A helical minibinder against a Rhodococcus NTF2 family protein

A surface that mixes greasy side chains, charges and exposed backbone poses a chemical problem: a binder must cover the nonpolar parts without stranding polar groups that were satisfied by water. The site considered here, on a nuclear transport factor 2 family protein from Rhodococcus, was such a surface, assembled from loop, strand and helix. All structures and binding outcomes below were computed, and none came from an experiment.

The target sequence was MPETHAINAIQPVNIVQAFYEAINQRNVDALGALIDESFADYAAVEFPSSLPYGGRLEGAQTLRKVFTGMAAGKAAVGPRAVTVEDIVCNGGRAVALLRFDWYPPHSDQPVPSGACEIWRFEDMKVVEIRAYYWDTAALVAAMS

The 72-residue starting binder was SVKERVNGNLPATKEEALDLFIEAMETMDYNPDDARKLLKLAAKAVKEDPGTSEEKRRRFNNARIAHHIFVS

Each step applied one or more swaps to the best design so far, the incumbent, and was judged against it.

Step 1 introduced E54K+N61S into the binder's fourth helix. The starting design had no reliable pose, so neither old residue had known partners. As a result of the swaps, predicted affinity decreased. The variant also lacked a reliable pose, leaving no contacts to explain the decline.

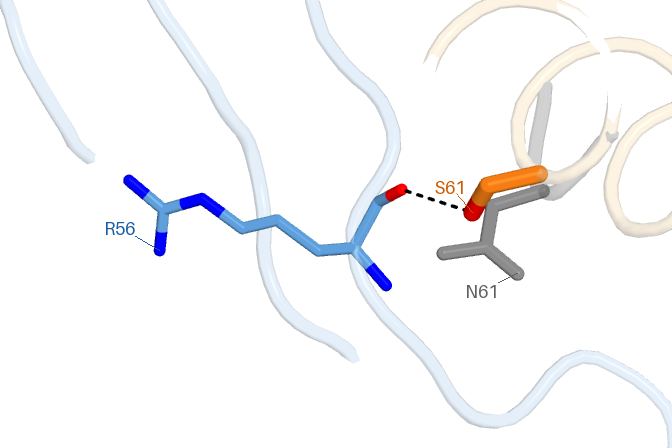
N61S near target Arg56, with the old side chain gray, the new one orange and target residues blue, as in the other close-ups. Here and below, any dashes link polar atoms that lie close in one sampled model; the text goes by what most predictions agree on, which may be fewer bonds.

Step 2 made R64M+F70I in the same helix, again at positions without established partners. Carrying these swaps, the binder was predicted to interact more weakly than the incumbent. Its placement remained uncertain, and the cost of removing a charge could not be separated from that of removing a ring.

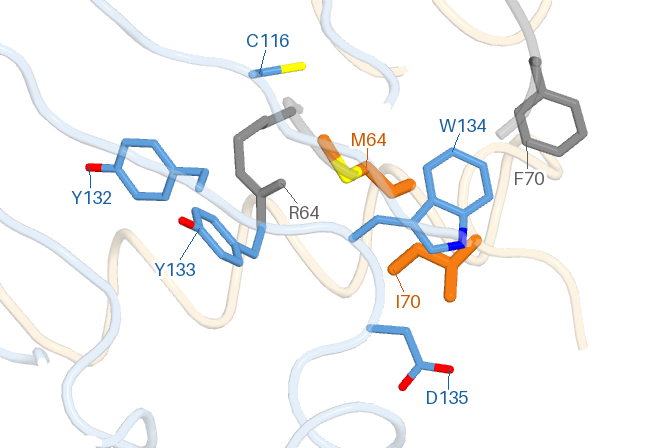
F70I and R64M, with the old binder laid onto the new pose, beside target Cys116, Tyr132, Tyr133, Trp134 and Asp135.

Step 3 made H68L, also in the fourth helix, where the histidine had no assignable contacts. Predicted binding went up sharply, and the variant became the incumbent. A well-defined pose emerged, with Leu68 resting against target Pro52 and Tyr53. Leucine probably suited these two rings because it could cover them without burying the polar nitrogens of histidine.

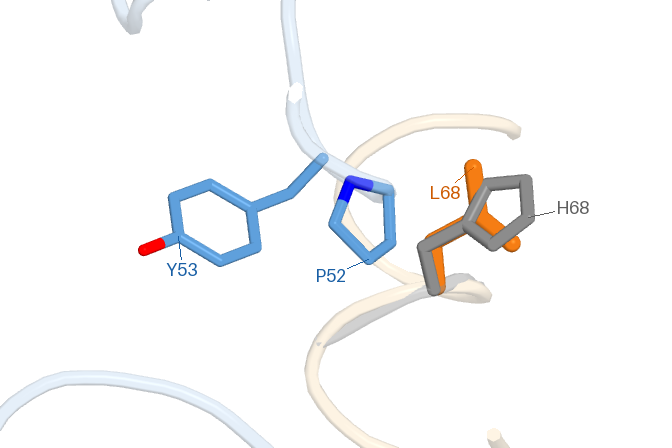
H68L beside target Pro52 and Tyr53.

Step 4 tested V2I+L68H. Val2, in the first helix, had no lasting target contact, while Leu68 lay on target Pro52 and Tyr53. Set against the incumbent, the variant's computed binding was far inferior. The defined pose disappeared. Although V2I was not tested alone, the result mirrored step 3 and pointed to the returning histidine.

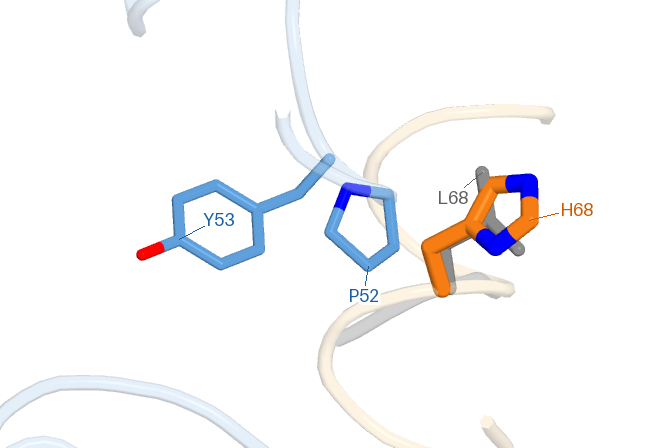
L68H beside target Pro52 and Tyr53.

Step 5 made E26R+R64I. The backbone of Glu26, in the second helix, hydrogen-bonded to target Lys65, and Arg64 bonded to the backbone of target Gly54. Modeling suggested that the binder lost much of its affinity. No dependable pose remained. Isoleucine could not replace the arginine's hydrogen bond, and a positive charge near Lys65 may have been repelled; either could have contributed.

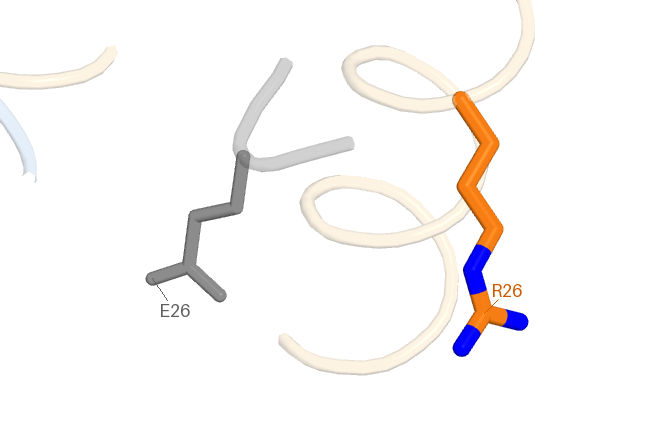
E26R, with the variant laid onto the earlier pose and no target residue close enough to draw.

Step 6 combined R58K+I65V. Arg58 lay against target Glu58, and Ile65 against target Phe47, Gly55, Arg56 and Leu57. Predicted affinity decreased greatly. Lys58 still met the glutamate, but Val65, now touching Phe47, Tyr53 and Leu57, no longer reached Gly55 or Arg56. Binder Asn62 also left Leu57. Valine, one carbon smaller, may have underfilled the space.

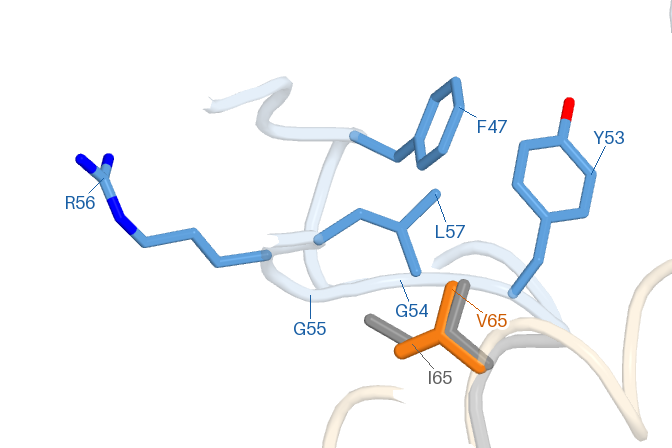
I65V among target Phe47, Tyr53, Gly54, Gly55, Arg56 and Leu57.

Step 7 made L39Y+E54P, in the third and fourth helices, where neither old residue consistently touched the target. The binder was predicted to form a stronger interaction, and both swaps were carried forward alongside H68L. Neither new residue made a steady contact, so the interface did not explain the gain. Proline may have stabilized the start of the fourth helix, but neither swap was isolated.

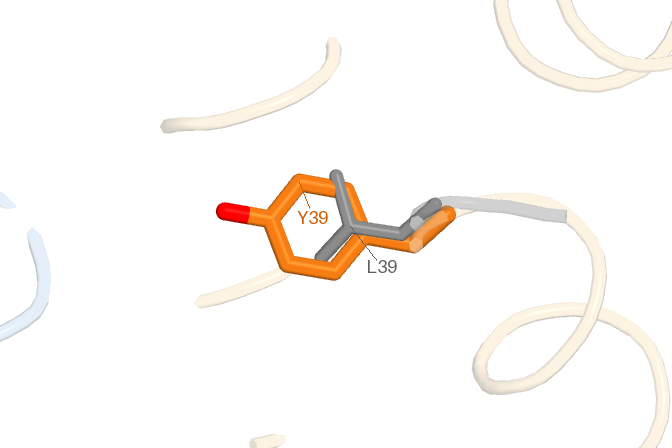
L39Y, with no target residue close enough to draw.

Step 8 made F70P, replacing a ring that contacted target Val66, Gly69, Met70, Lys74 and Ala75. Predicted binding went down steeply. Pro70 only grazed Lys74, and the binder shifted: its Ile65 left Phe47, Gly55 and Arg56. New target contacts, from Met28 to Lys65, Arg64 to the Pro52 backbone and Ile69 to Gly69, did not compensate. Proline probably both removed a broad nonpolar surface and distorted the helix.

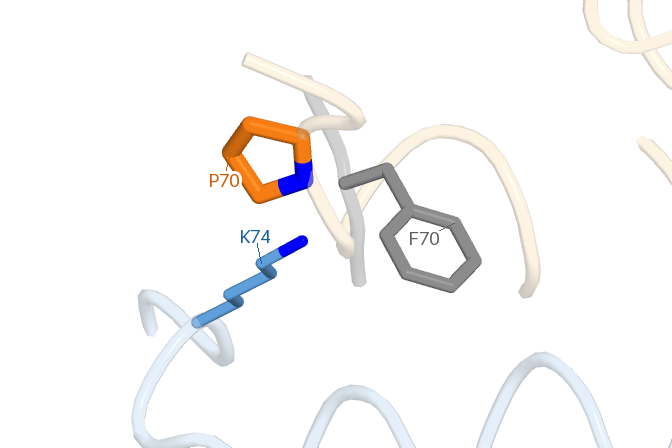
F70P near target Lys74, with the old binder laid onto the new pose.

Step 9 tested I69T+V71I. Ile69 touched target Tyr53 and Ala75 and shared a backbone hydrogen bond with Ala76, which Val71 only brushed. The variant's modeled binding proved far inferior. Thr69 kept Ala75 and the backbone bond but lost Tyr53, Ile71 had no steady partner, and binder Phe70 lost Met70. The smaller, polar threonine plausibly loosened the packing, although V71I could have shared the blame.

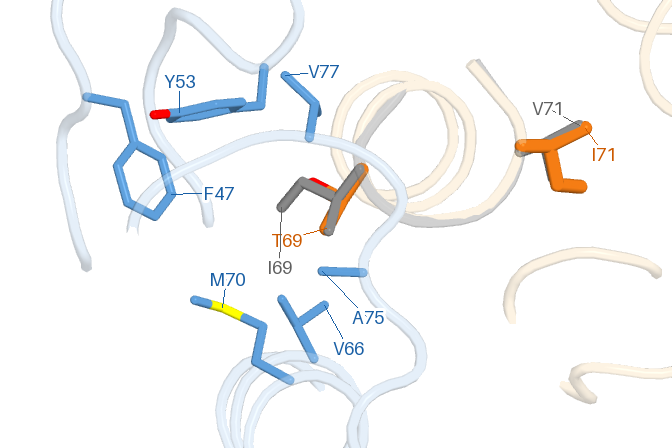
I69T and V71I near target Phe47, Tyr53, Val66, Met70, Ala75 and Val77.

Step 10 made N61Q+I65Y. Asn61 hydrogen-bonded to the backbone of target Arg56, and Ile65 sat against Phe47 and the stretch from Gly55 to Leu57. Modeling suggested a large loss of affinity. The binder could no longer be placed reliably. Tyrosine may have been too bulky, or glutamine too long to preserve the bond.

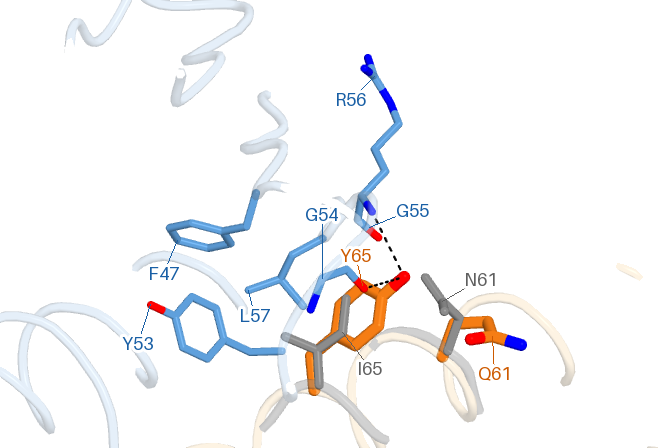
I65Y and N61Q near target Phe47, Tyr53, Gly54, Gly55, Arg56 and Leu57.

Step 11 made N62L+R64N. Asn62 touched target Leu57 and Thr62 and bonded to the Glu58 backbone, while Arg64 bonded to the Gly54 backbone. Predicted affinity fell heavily. No clear pose survived. Both bonds were probably at risk, since leucine's side chain cannot form one and asparagine has far less reach than arginine.

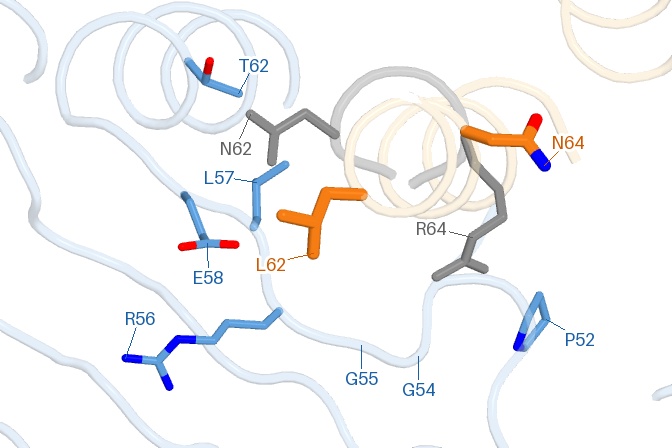
N62L and R64N, with the variant laid onto the earlier pose, near target Pro52, Gly54 to Glu58, and Thr62.

Step 12 paired E26K+N61Q. In this incumbent Glu26 only skimmed target Lys65, and Asn61 held the Arg56 backbone. The computed interaction was much weaker than the incumbent's. The pose again became uncertain. Charge reversal near Lys65 and a misplaced amide were both plausible causes.

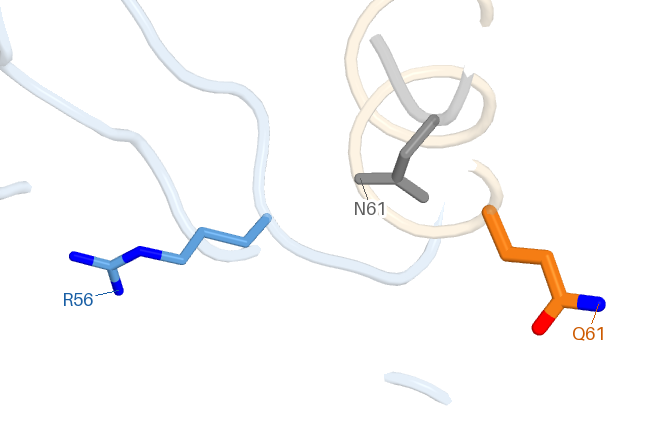
N61Q near target Arg56, with the variant laid onto the earlier pose.

Step 13 made N62D alone, at the asparagine that touched target Leu57 and Thr62 and bonded to the Glu58 backbone. Predicted binding dropped sharply. Asp62 kept both packing contacts but lost the hydrogen bond. Aspartate has nearly the same shape but cannot donate to a backbone carbonyl, which suggested that the amide itself mattered. Its charge may also have been unwelcome near Glu58.

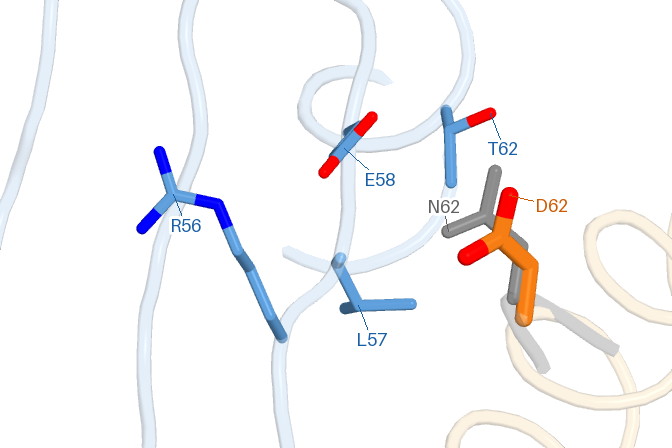
N62D beside target Arg56, Leu57, Glu58 and Thr62.

Step 14 replaced the same asparagine, with the same partners, through N62F. The variant's computed binding was far inferior to the incumbent's. It had no settled pose. Like leucine and aspartate, phenylalanine offered no side-chain donor, and its bulk may have added crowding.

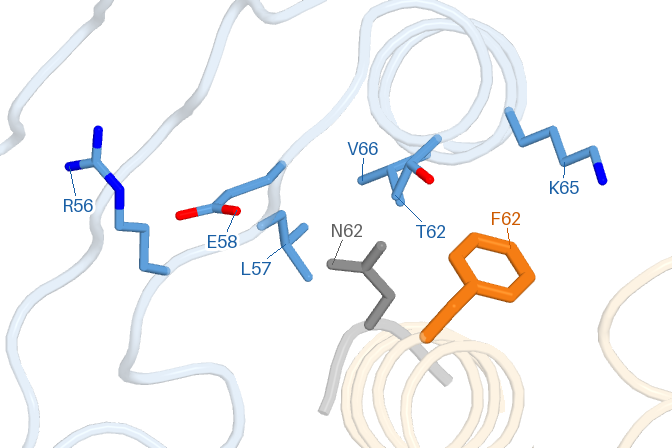
N62F near target Arg56, Leu57, Glu58, Thr62, Lys65 and Val66.

Step 15 made R58K alone, at the arginine lying against target Glu58. Modeling suggested that the binder roughly retained its affinity, and the incumbent stayed. Lys58 kept the contact, and binder Ser72 gained one with target His106. Either long, positive side chain apparently served, which implicated I65V in the loss at step 6, albeit on an earlier incumbent.

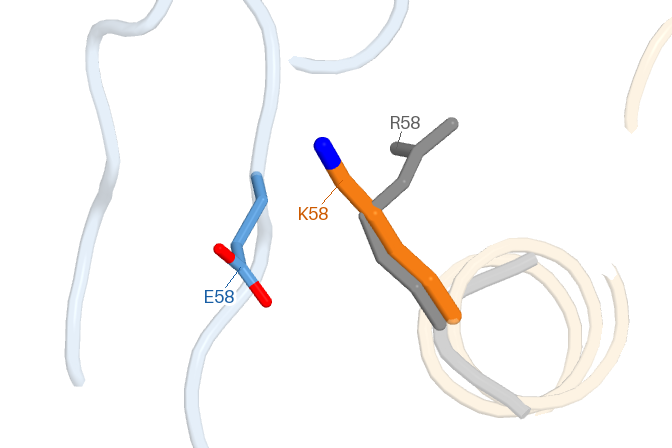
R58K beside target Glu58.

Step 16 made A35L+I69M. Ala35, in the third helix, had no steady target partner; Ile69 touched Tyr53 and Ala75 and bonded through its backbone to Ala76. Predicted affinity decreased. Leu35 stayed out of the interface, while Met69 kept Tyr53 and the backbone bond and traded Ala75 for Phe47, Val66 and Met70. The wider contacts did not explain the decline. Methionine's flexibility may have carried a cost, or Leu35 may have disturbed the fold.

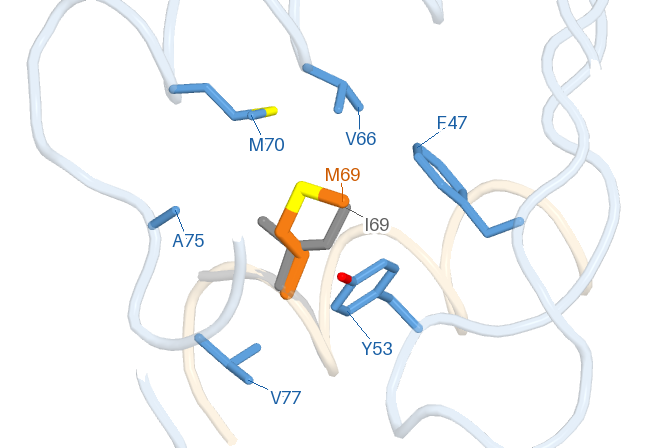
I69M among target Phe47, Tyr53, Val66, Met70, Ala75 and Val77.

Step 17 tested E26Q+N61Q, replacing the glutamate that skimmed target Lys65 and the asparagine bonded to the Arg56 backbone. The binder was predicted to interact far more weakly. Gln26 brushed Thr62 and Lys65, and Gln61 brushed Gly54, Gly55 and Arg56 without the hydrogen bond. All three variants containing N61Q had fared very poorly, suggesting that asparagine's length mattered, although that swap was never made alone.

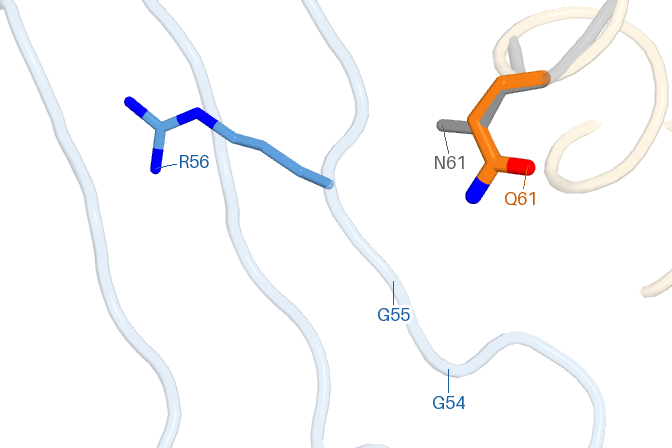
N61Q beside target Gly54, Gly55 and Arg56.

The best design overall was that of step 7, carrying L39Y+E54P+H68L. It had a well-defined modeled interface and far better predicted binding than the start.

Its sequence was SVKERVNGNLPATKEEALDLFIEAMETMDYNPDDARKLYKLAAKAVKEDPGTSPEKRRRFNNARIAHLIFVS

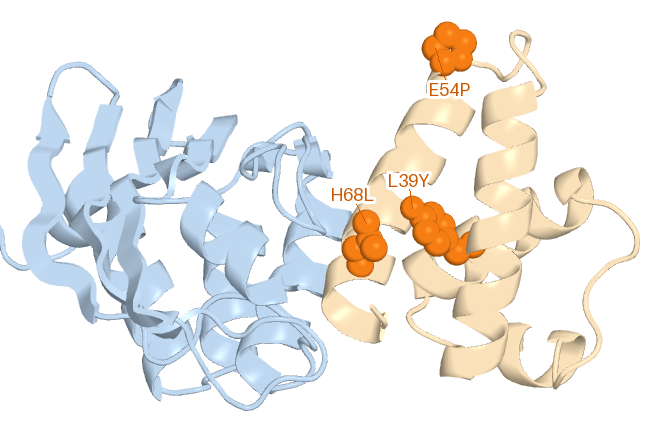
The final complex, with the target pale blue, the binder pale orange and side chains that differ from the start as orange spheres.

The predictions favored an interface carried by the binder's fourth helix, with closely fitted nonpolar side chains: Leu68 on target Pro52 and Tyr53, Ile65 between Phe47 and Leu57, Ile69 against Tyr53 and Ala75, and Phe70 across Val66, Gly69, Met70, Lys74 and Ala75. Beside these, they favored hydrogen bonds to the target's backbone, from Asn61 to Arg56, Asn62 to Glu58 and Arg64 to Gly54. Binder position 58 accepted arginine or lysine.

The clearest things to avoid, on these predictions, were histidine at binder position 68, proline at 70 and loss of the amide at 62. Evidence from paired swaps argued more tentatively against resizing Ile65 or Asn61 and against replacing Ile69, Arg64 or Glu26. Overall, the modeled site rewarded snug hydrophobic packing flanked by donors of the right length.